# Binding an exposed strand edge on a universal stress protein

The open edge of a β-sheet poses a two-part chemical problem. Its backbone offers hydrogen bonds to any well-aligned strand, but a partner must also suit the side chains around it. On this universal stress protein from Bacillales, those side chains mix hydrophobic and charged groups.

The target sequence is: MELAYKTVLVAVDGSEEAERALAKAIQVAKRNNAKLVITHVADLGVYTGNVYNPTFHESLVSYGEEILSAYKDRATEAEIEVETYLAYGSAKSVIPKDVAIKFNVDLIVCGAHGTNAVERLFIGSVSESITRLAKCDVLVVKK

The starting minibinder, of 64 residues, is: GELEINGYVEGNEETVLKIKEKLKEILLKELKYDKARAIIYVKNKETDEELILVLPIDVEKEKQ

This is the structural model for those sequences.
Amino acid sequence: MELAYKTVLVAVDGSEEAERALAKAIQVAKRNNAKLVITHVADLGVYTGNVYNPTFHESLVSYGEEILSAYKDRATEAEIEVETYLAYGSAKSVIPKDVAIKFNVDLIVCGAHGTNAVERLFIGSVSESITRLAKCDVLVVKK
Amino acid sequence: GELEINGYVEGNEETVLKIKEKLKEILLKELKYDKARAIIYVKNKETDEELILVLPIDVEKEKQ
């Protein structure tokens, strides 16, 4: 009866797969008159092996802010309500457990590895974790 | 474990969402499962778009 979604979350990392996920998320948000949350997760611990490096950390934050700003511009051009959110930690858990709950998300959109392994339903480890951990609907964009 | 249902739809994600409430009704009320997960592969032949829609179905979640 009603439109299905009020808050749509899309996870982005600057890849072509994230670009396709964003395009679908915008489409769904427009169709549902939903708010779009665009999130990126900076994993400060994995890349440094738990060794603190403030210059490296600033670079990861700046990169995350840059891609979020560019993607926000695309959503604003589509005339939908949009918010960006830079998160920290492991994307596998942070997206479905922290960010989705923080924004009361009812649909998570994410990219898959656009590989030829579709027969085995292969998707990336982040997307697989989101589908298992999320309490809301998940839309994985393969192509 | 949790009941898992896999399906395939030619169309778009809205096709699946239109039947979601019926699917929930059947799985939870007729078959007496407390929780289920529907994994639906969606292919749009006009755009070549391919999607996977994962629908967790939980009686307590729907009451909240």

The binder's third strand pairs with the target strand from Val138 to Lys143, while its first helix lies against target Tyr5, Lys24, Arg31 and Asp137. All structures and binding effects here are a prediction model's presumably reasonable guesses, not measurements.

Each design makes two replacements in the current lead, the best binder so far, and is compared with it. Residues belong to the binder unless identified as the target's.

## Tyrosine 41 to glycine and valine 54 to leucine

Tyr41, in the second strand, has no steady target contact. Val54, in the third, touches target Thr131 and shares a backbone hydrogen bond with target Val138. Predicted affinity is essentially unchanged, so the starting binder remains the lead. Leu54 keeps both contacts and adds packing against target Val138, suggesting room for a larger aliphatic group.

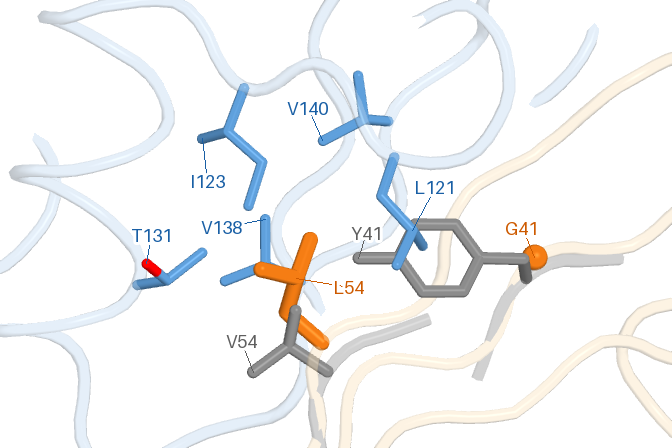
Valine 54 to leucine and tyrosine 41 to glycine, with old side chains gray, new ones orange, and target residues, including Thr131 and Val138, blue. Only one of the repeated predictions is pictured each time, with dashes for its possible hydrogen bonds; a bond that most other predictions lack is treated as absent in the text.

## Arginine 37 to lysine and valine 54 to glutamate

Arg37, in the second strand, hydrogen-bonds to the backbone of target Thr131, the residue Val54 rests against. Predicted affinity decreases sharply, and no reliable binding arrangement emerges. The cost of partly burying a carboxylate at position 54 is a likely cause, though Lys37 may contribute.

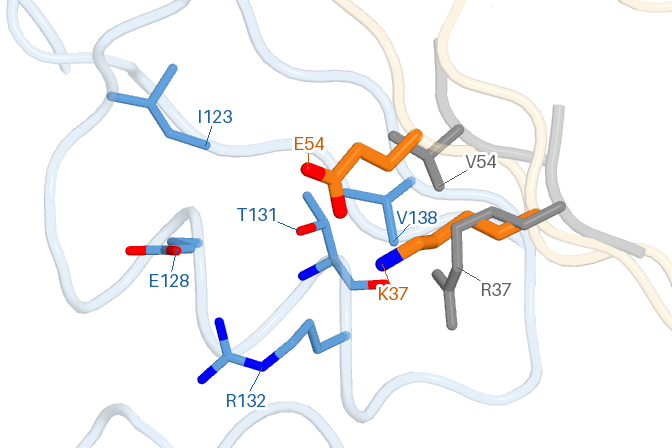
Valine 54 to glutamate and arginine 37 to lysine, overlaid on the earlier pose near target Thr131 and Val138.

## Glutamate 50 to glutamine and proline 56 to valine

At one end of the third strand, Glu50 pairs with the backbone of target Lys142 and Lys143 and forms a salt bridge with the latter. At the other, Pro56 touches target Cys136. The design is about as good a predicted binder and is not adopted. Gln50 loses the salt bridge but keeps the pairing, while Val56 adds a backbone hydrogen bond to target Asp137, which may compensate.

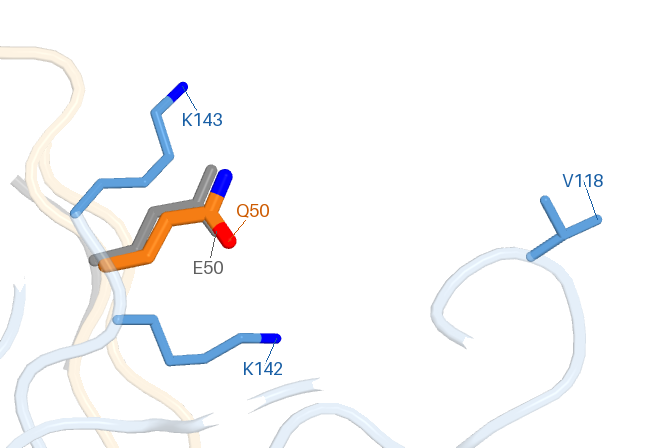
Glutamate 50 to glutamine, beside target Lys142 and Lys143.

## Leucine 51 to aspartate and valine 54 to isoleucine

Leu51, in the third strand, lies against target Lys24, Leu139 and Val141, and Val54 against target Thr131. Predicted affinity increases, and this design becomes the current lead.

Asp51 forms a salt bridge with target Lys24 while still touching target Leu139, and Ile54 keeps valine's contacts. In the helix, Glu13 leaves target Lys24 for target Tyr5 and Asn32. Aspartate may free Glu13 by taking over the lysine, while β-branched isoleucine suits a strand, but their contributions cannot be separated.

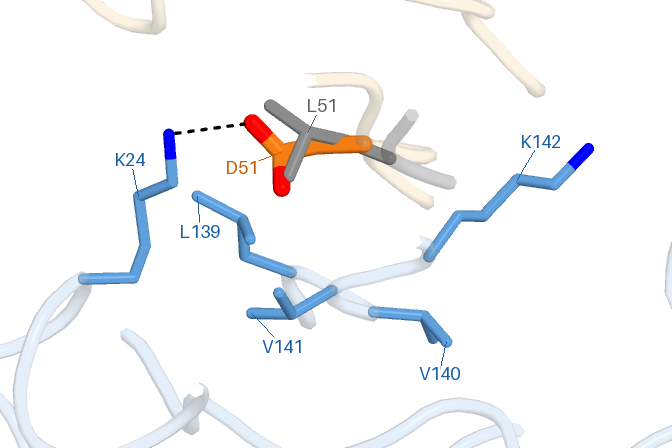
Leucine 51 to aspartate, among target Lys24, Leu139 and Val141.

## Asparagine 12 to tryptophan and isoleucine 52 to valine

The loop residue Asn12 touches target Arg31. Ile52 pairs with target Val140 and contacts target Leu121 and Lys142. The result is a poorer predicted binder. Val52 keeps those contacts, and Trp12 reaches target Tyr5, Val28 and Leu139, but Leu17 loses target Tyr5. The bulky indole may gain its contacts at the helix's expense.

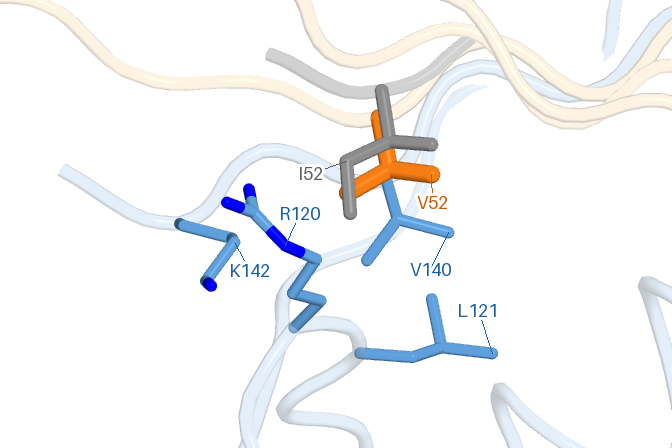
Isoleucine 52 to valine, near target Leu121, Val140 and Lys142.

## Aspartate 51 to serine and isoleucine 54 to valine

Asp51 bridges to target Lys24, and Ile54 meets target Thr131. Predicted affinity is lower. Ser51 cannot form the salt bridge, and Glu13 returns to target Lys24, abandoning target Tyr5 and Asn32. This fits the idea that Asp51 frees Glu13, although position 54 again changes too.

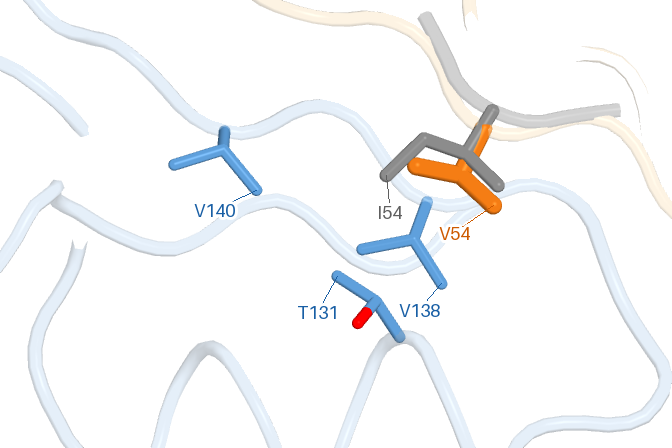
Isoleucine 54 to valine, beside target Thr131, Val138 and Val140.

## Leucine 17 to tyrosine and aspartate 51 to lysine

Leu17, in the first helix, nestles against target Leu3, Ala4 and Tyr5, while Asp51 pairs with the charge of target Lys24. The predicted loss is large, and the binder cannot be placed with confidence. Lys51 probably repels the target lysine, and Tyr17 may crowd the helix contact.

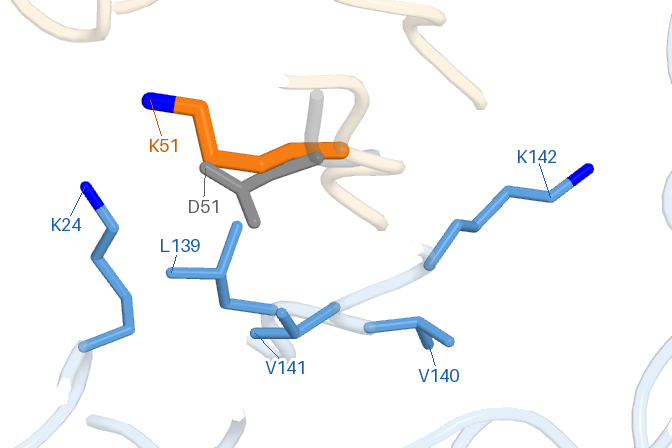
Aspartate 51 to lysine, near target Lys24 and Leu139.

## Asparagine 12 to arginine and glutamate 50 to serine

Asn12 rests on target Arg31, and Glu50 pairs with target Lys142 and Lys143. These replacements are predicted to destabilize the complex strongly. Ser50 preserves the backbone bonds, but Arg12 puts a positive charge beside target Arg31, and the helix loses contacts with target Tyr5 and Asn32. Repulsion is a plausible contributor.

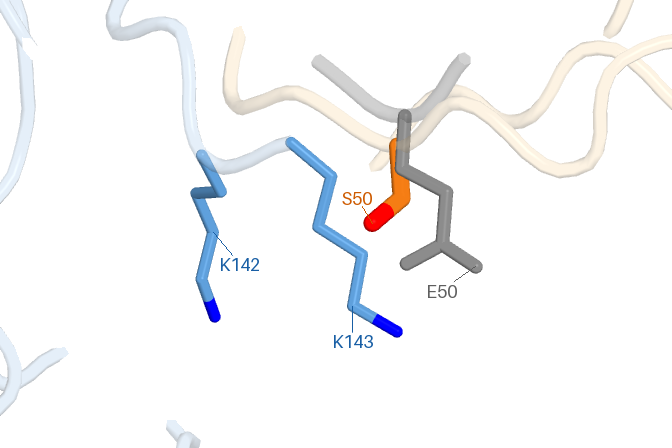
Glutamate 50 to serine, beside target Lys142 and Lys143.

## Glutamate 49 to aspartate and glutamate 50 to aspartate

In the third strand, Glu49 forms a salt bridge with target Lys24, and Glu50 bonds to the backbone of target Lys142 and Lys143. Shortening both decreases predicted affinity. Asp49 keeps its bridge, whereas Asp50 touches the two lysines without the backbone bonds. Aspartate's low strand propensity may loosen the pairing here.

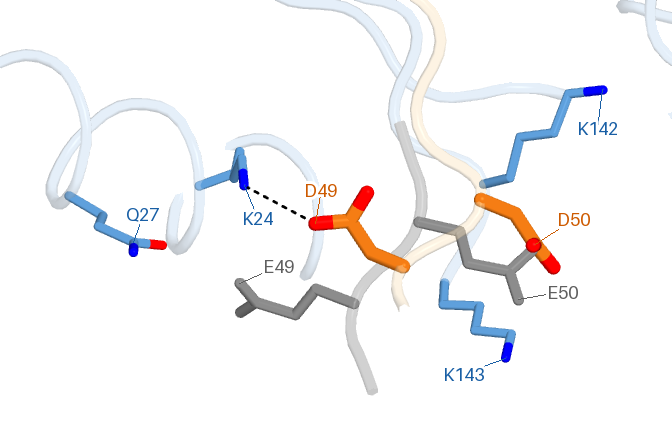
Glutamates 49 and 50 to aspartate, with target Lys24, Lys142 and Lys143.

## Lysine 20 to tyrosine and leucine 55 to histidine

Both residues engage target Asp137, Lys20 through a salt bridge from the helix and Leu55 through packing from the strand. Predicted affinity is much lower. His55 hydrogen-bonds to the aspartate, but Tyr20 finds no lasting partner, and Asn12 and Glu13 lose contacts. The new bond apparently cannot replace a charge pair that anchors the helix.

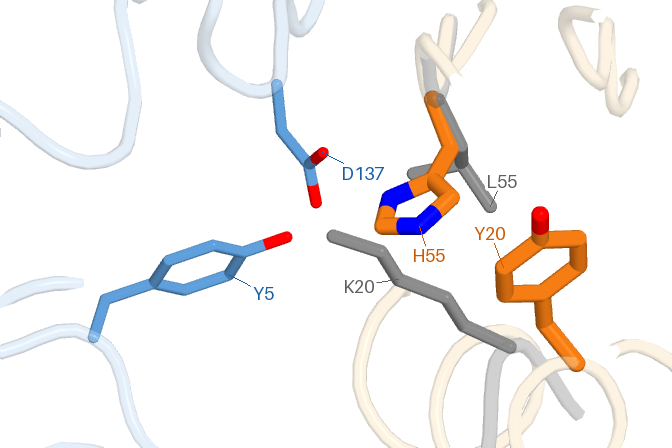
Leucine 55 to histidine and lysine 20 to tyrosine, with target Tyr5 and Asp137.

## Glutamate 14 to glutamine and glutamate 49 to aspartate

Glu14, in the first helix, forms a salt bridge with target Arg31, as Glu49 does with target Lys24. This design is a better predicted binder and becomes the current lead, retaining Asp51 and Ile54.

Gln14 still lies against target Arg31 but now hydrogen-bonds to its backbone, and Asp49 keeps its bridge. The amide may seat the helix more precisely, although neither replacement is tested alone. Since Asp49 is accommodated here, Asp50 looks the likelier fault in the earlier double aspartate.

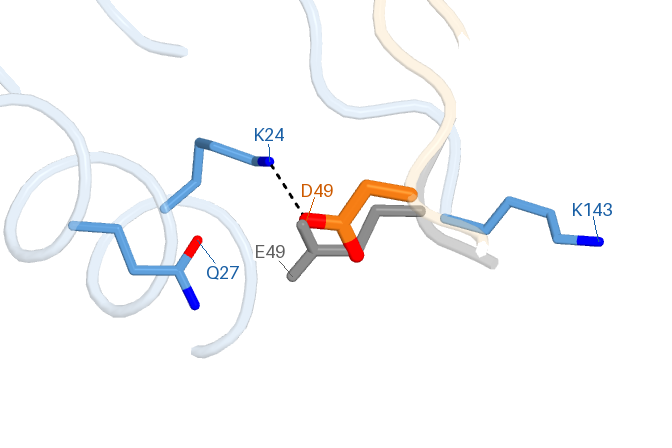
Glutamate 49 to aspartate, near target Lys24, Gln27 and Lys143.

## Glutamate 50 to aspartate and glutamine 64 to arginine

In the current lead, Glu50 makes both backbone bonds and salt bridges with target Lys142 and Lys143. The terminal Gln64 has no steady partner. A large predicted loss follows. Arg64 remains unengaged, Asp50 merely touches target Lys142, and the binder shifts, pulling Glu13 off target Tyr5 and Val28. Fraying of the strand pair seems to disturb the wider interface.

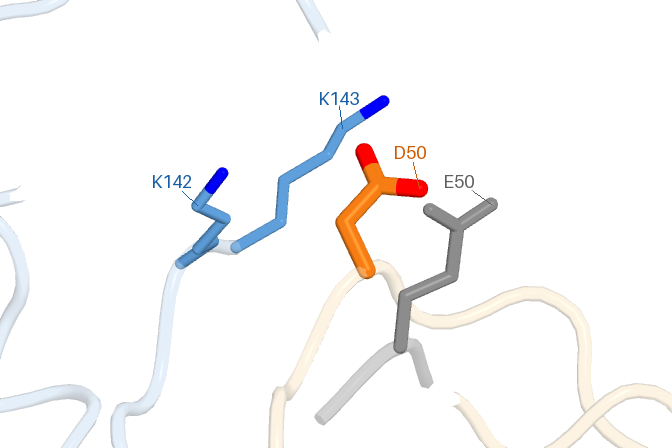
Glutamate 50 to aspartate, beside target Lys142 and Lys143.

## Leucine 53 to lysine and proline 56 to histidine

Along the third strand, Leu53 covers target Leu139 and Pro56 meets target Cys136. Predicted affinity decreases steeply, leaving no trustworthy model of the complex. A charged lysine probably suits the hydrophobic patch poorly, and histidine may not fit proline's place.

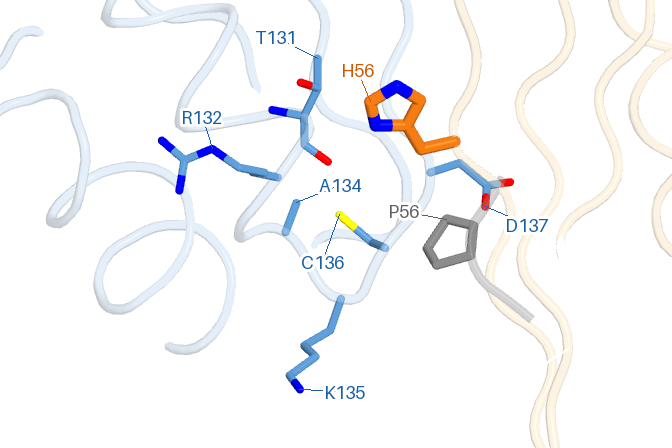
Proline 56 to histidine, superimposed on the earlier pose near target Lys135, Cys136 and Asp137.

## Asparagine 12 to tyrosine and lysine 20 to tyrosine

Asn12 contacts target Arg31, and Lys20 bridges to target Asp137. This is a far poorer predicted binder. Neither tyrosine holds a steady contact, and Gln14 lets go of target Arg31. Both designs containing Tyr20 fare badly, which suggests that the salt bridge matters.

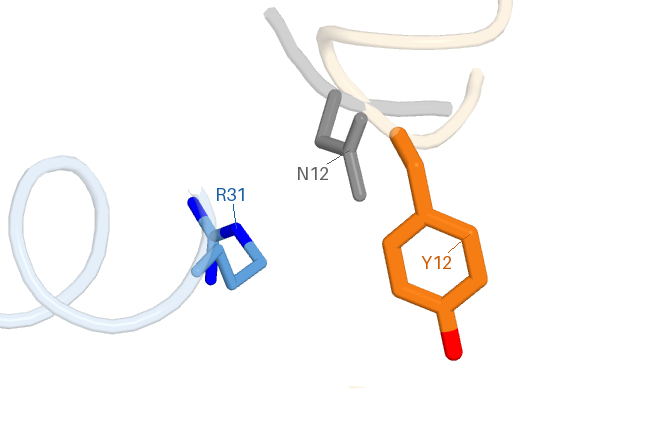
Asparagine 12 to tyrosine, beside target Arg31.

## Lysine 18 to tryptophan and aspartate 49 to lysine

Lys18, in the first helix, only grazes target Leu3, while Asp49 bridges to target Lys24. The pair is predicted to destabilize the complex. Trp18 stays peripheral, but Lys49 forfeits the bridge and Glu50 loses its backbone pairing. Reversing a charge among the target's lysines is the likelier cause.

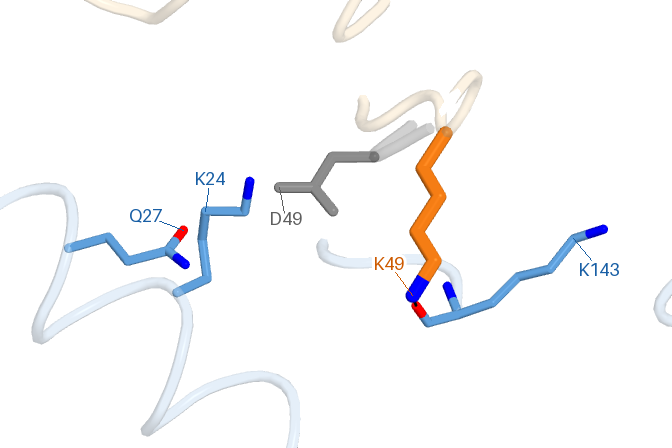
Aspartate 49 to lysine, near target Lys24, Gln27 and Lys143.

## Isoleucine 54 to lysine and leucine 55 to asparagine

Ile54 touches target Thr131 and pairs with target Val138, and Leu55 leans on target Asp137. Predicted affinity is far lower, with no dependable placement of the binder. Like glutamate before it, lysine suggests that position 54 resists charge, though Asn55 may also weaken the strand.

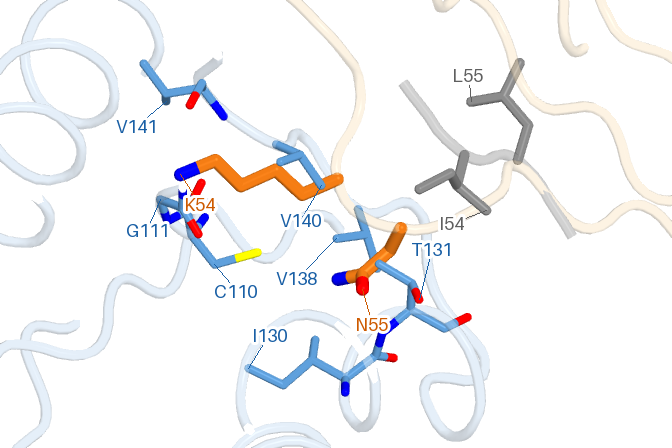
Isoleucine 54 to lysine and leucine 55 to asparagine, overlaid on the earlier pose near target Thr131, Val138 and Val140.

## Isoleucine 54 to valine and proline 56 to valine

Ile54 and Pro56 rest on target Thr131 and Cys136, respectively. The predicted loss is large. Both valines keep those contacts, and Val56 adds a backbone bond to target Asp137, yet the binder shifts and Asn12 and Glu13 lose packing. The same two valines are tolerated in the earlier Gln50 design, and local contacts do not explain the difference.

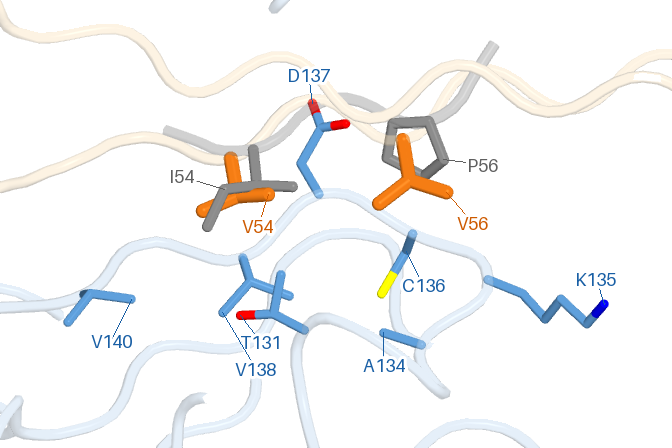
Isoleucine 54 and proline 56 to valine, with target Thr131, Cys136 and Asp137.

## Glutamine 14 to serine and glutamate 50 to aspartate

Gln14 holds target Arg31, and Glu50 holds target Lys142 and Lys143. Predicted affinity decreases greatly. Ser14 has no stable contact, Asp50 again loses the backbone pairing, and the binder moves. Shortening both side chains probably releases two separate anchors.

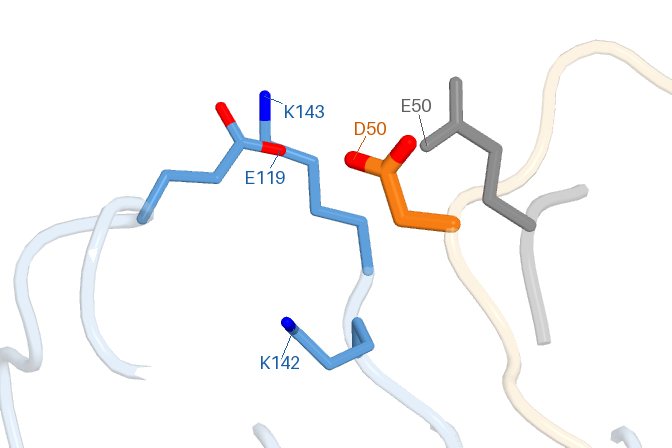
Glutamate 50 to aspartate, with target Glu119, Lys142 and Lys143.

## Glutamate 13 to aspartate and lysine 18 to threonine

Glu13 lies against target Tyr5 and Val28, bridges to target Arg31 and hydrogen-bonds to target Asn32. Lys18 only brushes target Leu3. The design is a much poorer predicted binder. Asp13 keeps all these partners except target Tyr5, Thr18 stays marginal, and Gln14 switches hydrogen-bond partners. The contacts hardly explain so large a drop, but both new residues favor helices less than those they replace.

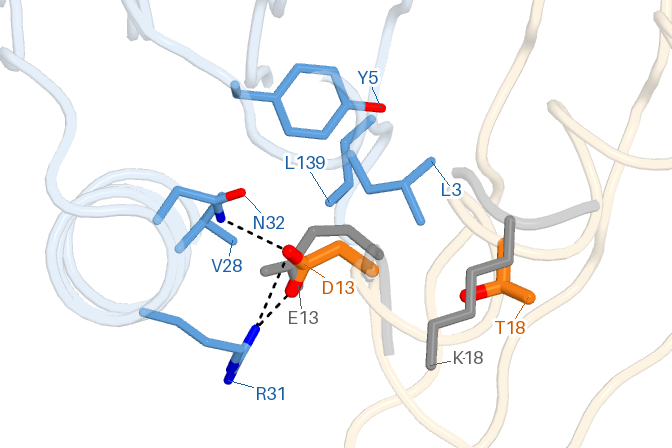
Glutamate 13 to aspartate and lysine 18 to threonine, near target Leu3, Tyr5, Val28 and Arg31.

## The resulting binder and what the target wants

The best design overall combines leucine 51 to aspartate, valine 54 to isoleucine, glutamate 14 to glutamine and glutamate 49 to aspartate. Its predicted affinity is higher than the starting binder's, and its interface is modelled with confidence.

Its sequence is: GELEINGYVEGNEQTVLKIKEKLKEILLKELKYDKARAIIYVKNKETDDEDILILPIDVEKEKQ

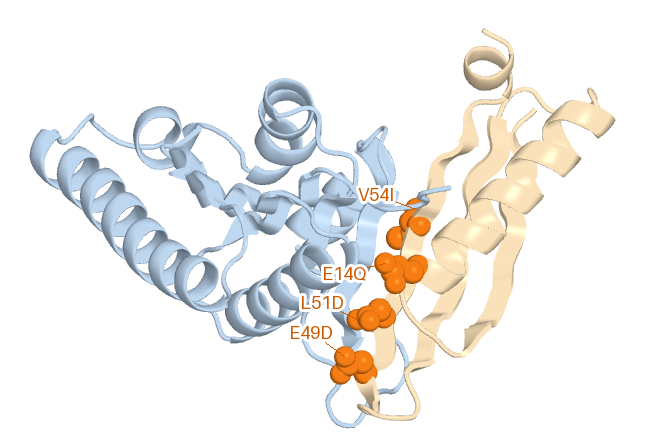
The final complex, with the target pale blue, the binder pale orange, and side chains that differ from the start as orange spheres.

The predictions favor a paired strand with an acidic beginning and a hydrophobic continuation. Acids at positions 49 and 51 meet target Lys24, and glutamate at 50 holds target Lys142 and Lys143, although glutamine also preserves the pairing. Ile52, Leu53, Ile54, Leu55 and Pro56 supply nonpolar packing along the rest of the edge.

Around the helix, they favor a small, neutral Asn12, the full reach of Glu13, and Gln14 against target Arg31, with Leu17 on the target's N-terminal segment and Lys20 opposite target Asp137.

They disfavor aspartate at 50, positive charge at 12, 49 or 51, lysine at 53, either charge at 54, and aromatic rings at 12, 17 or 20. Because every design changes two residues, these preferences are inferences, firmest where several designs agree, as at positions 50, 51 and 54.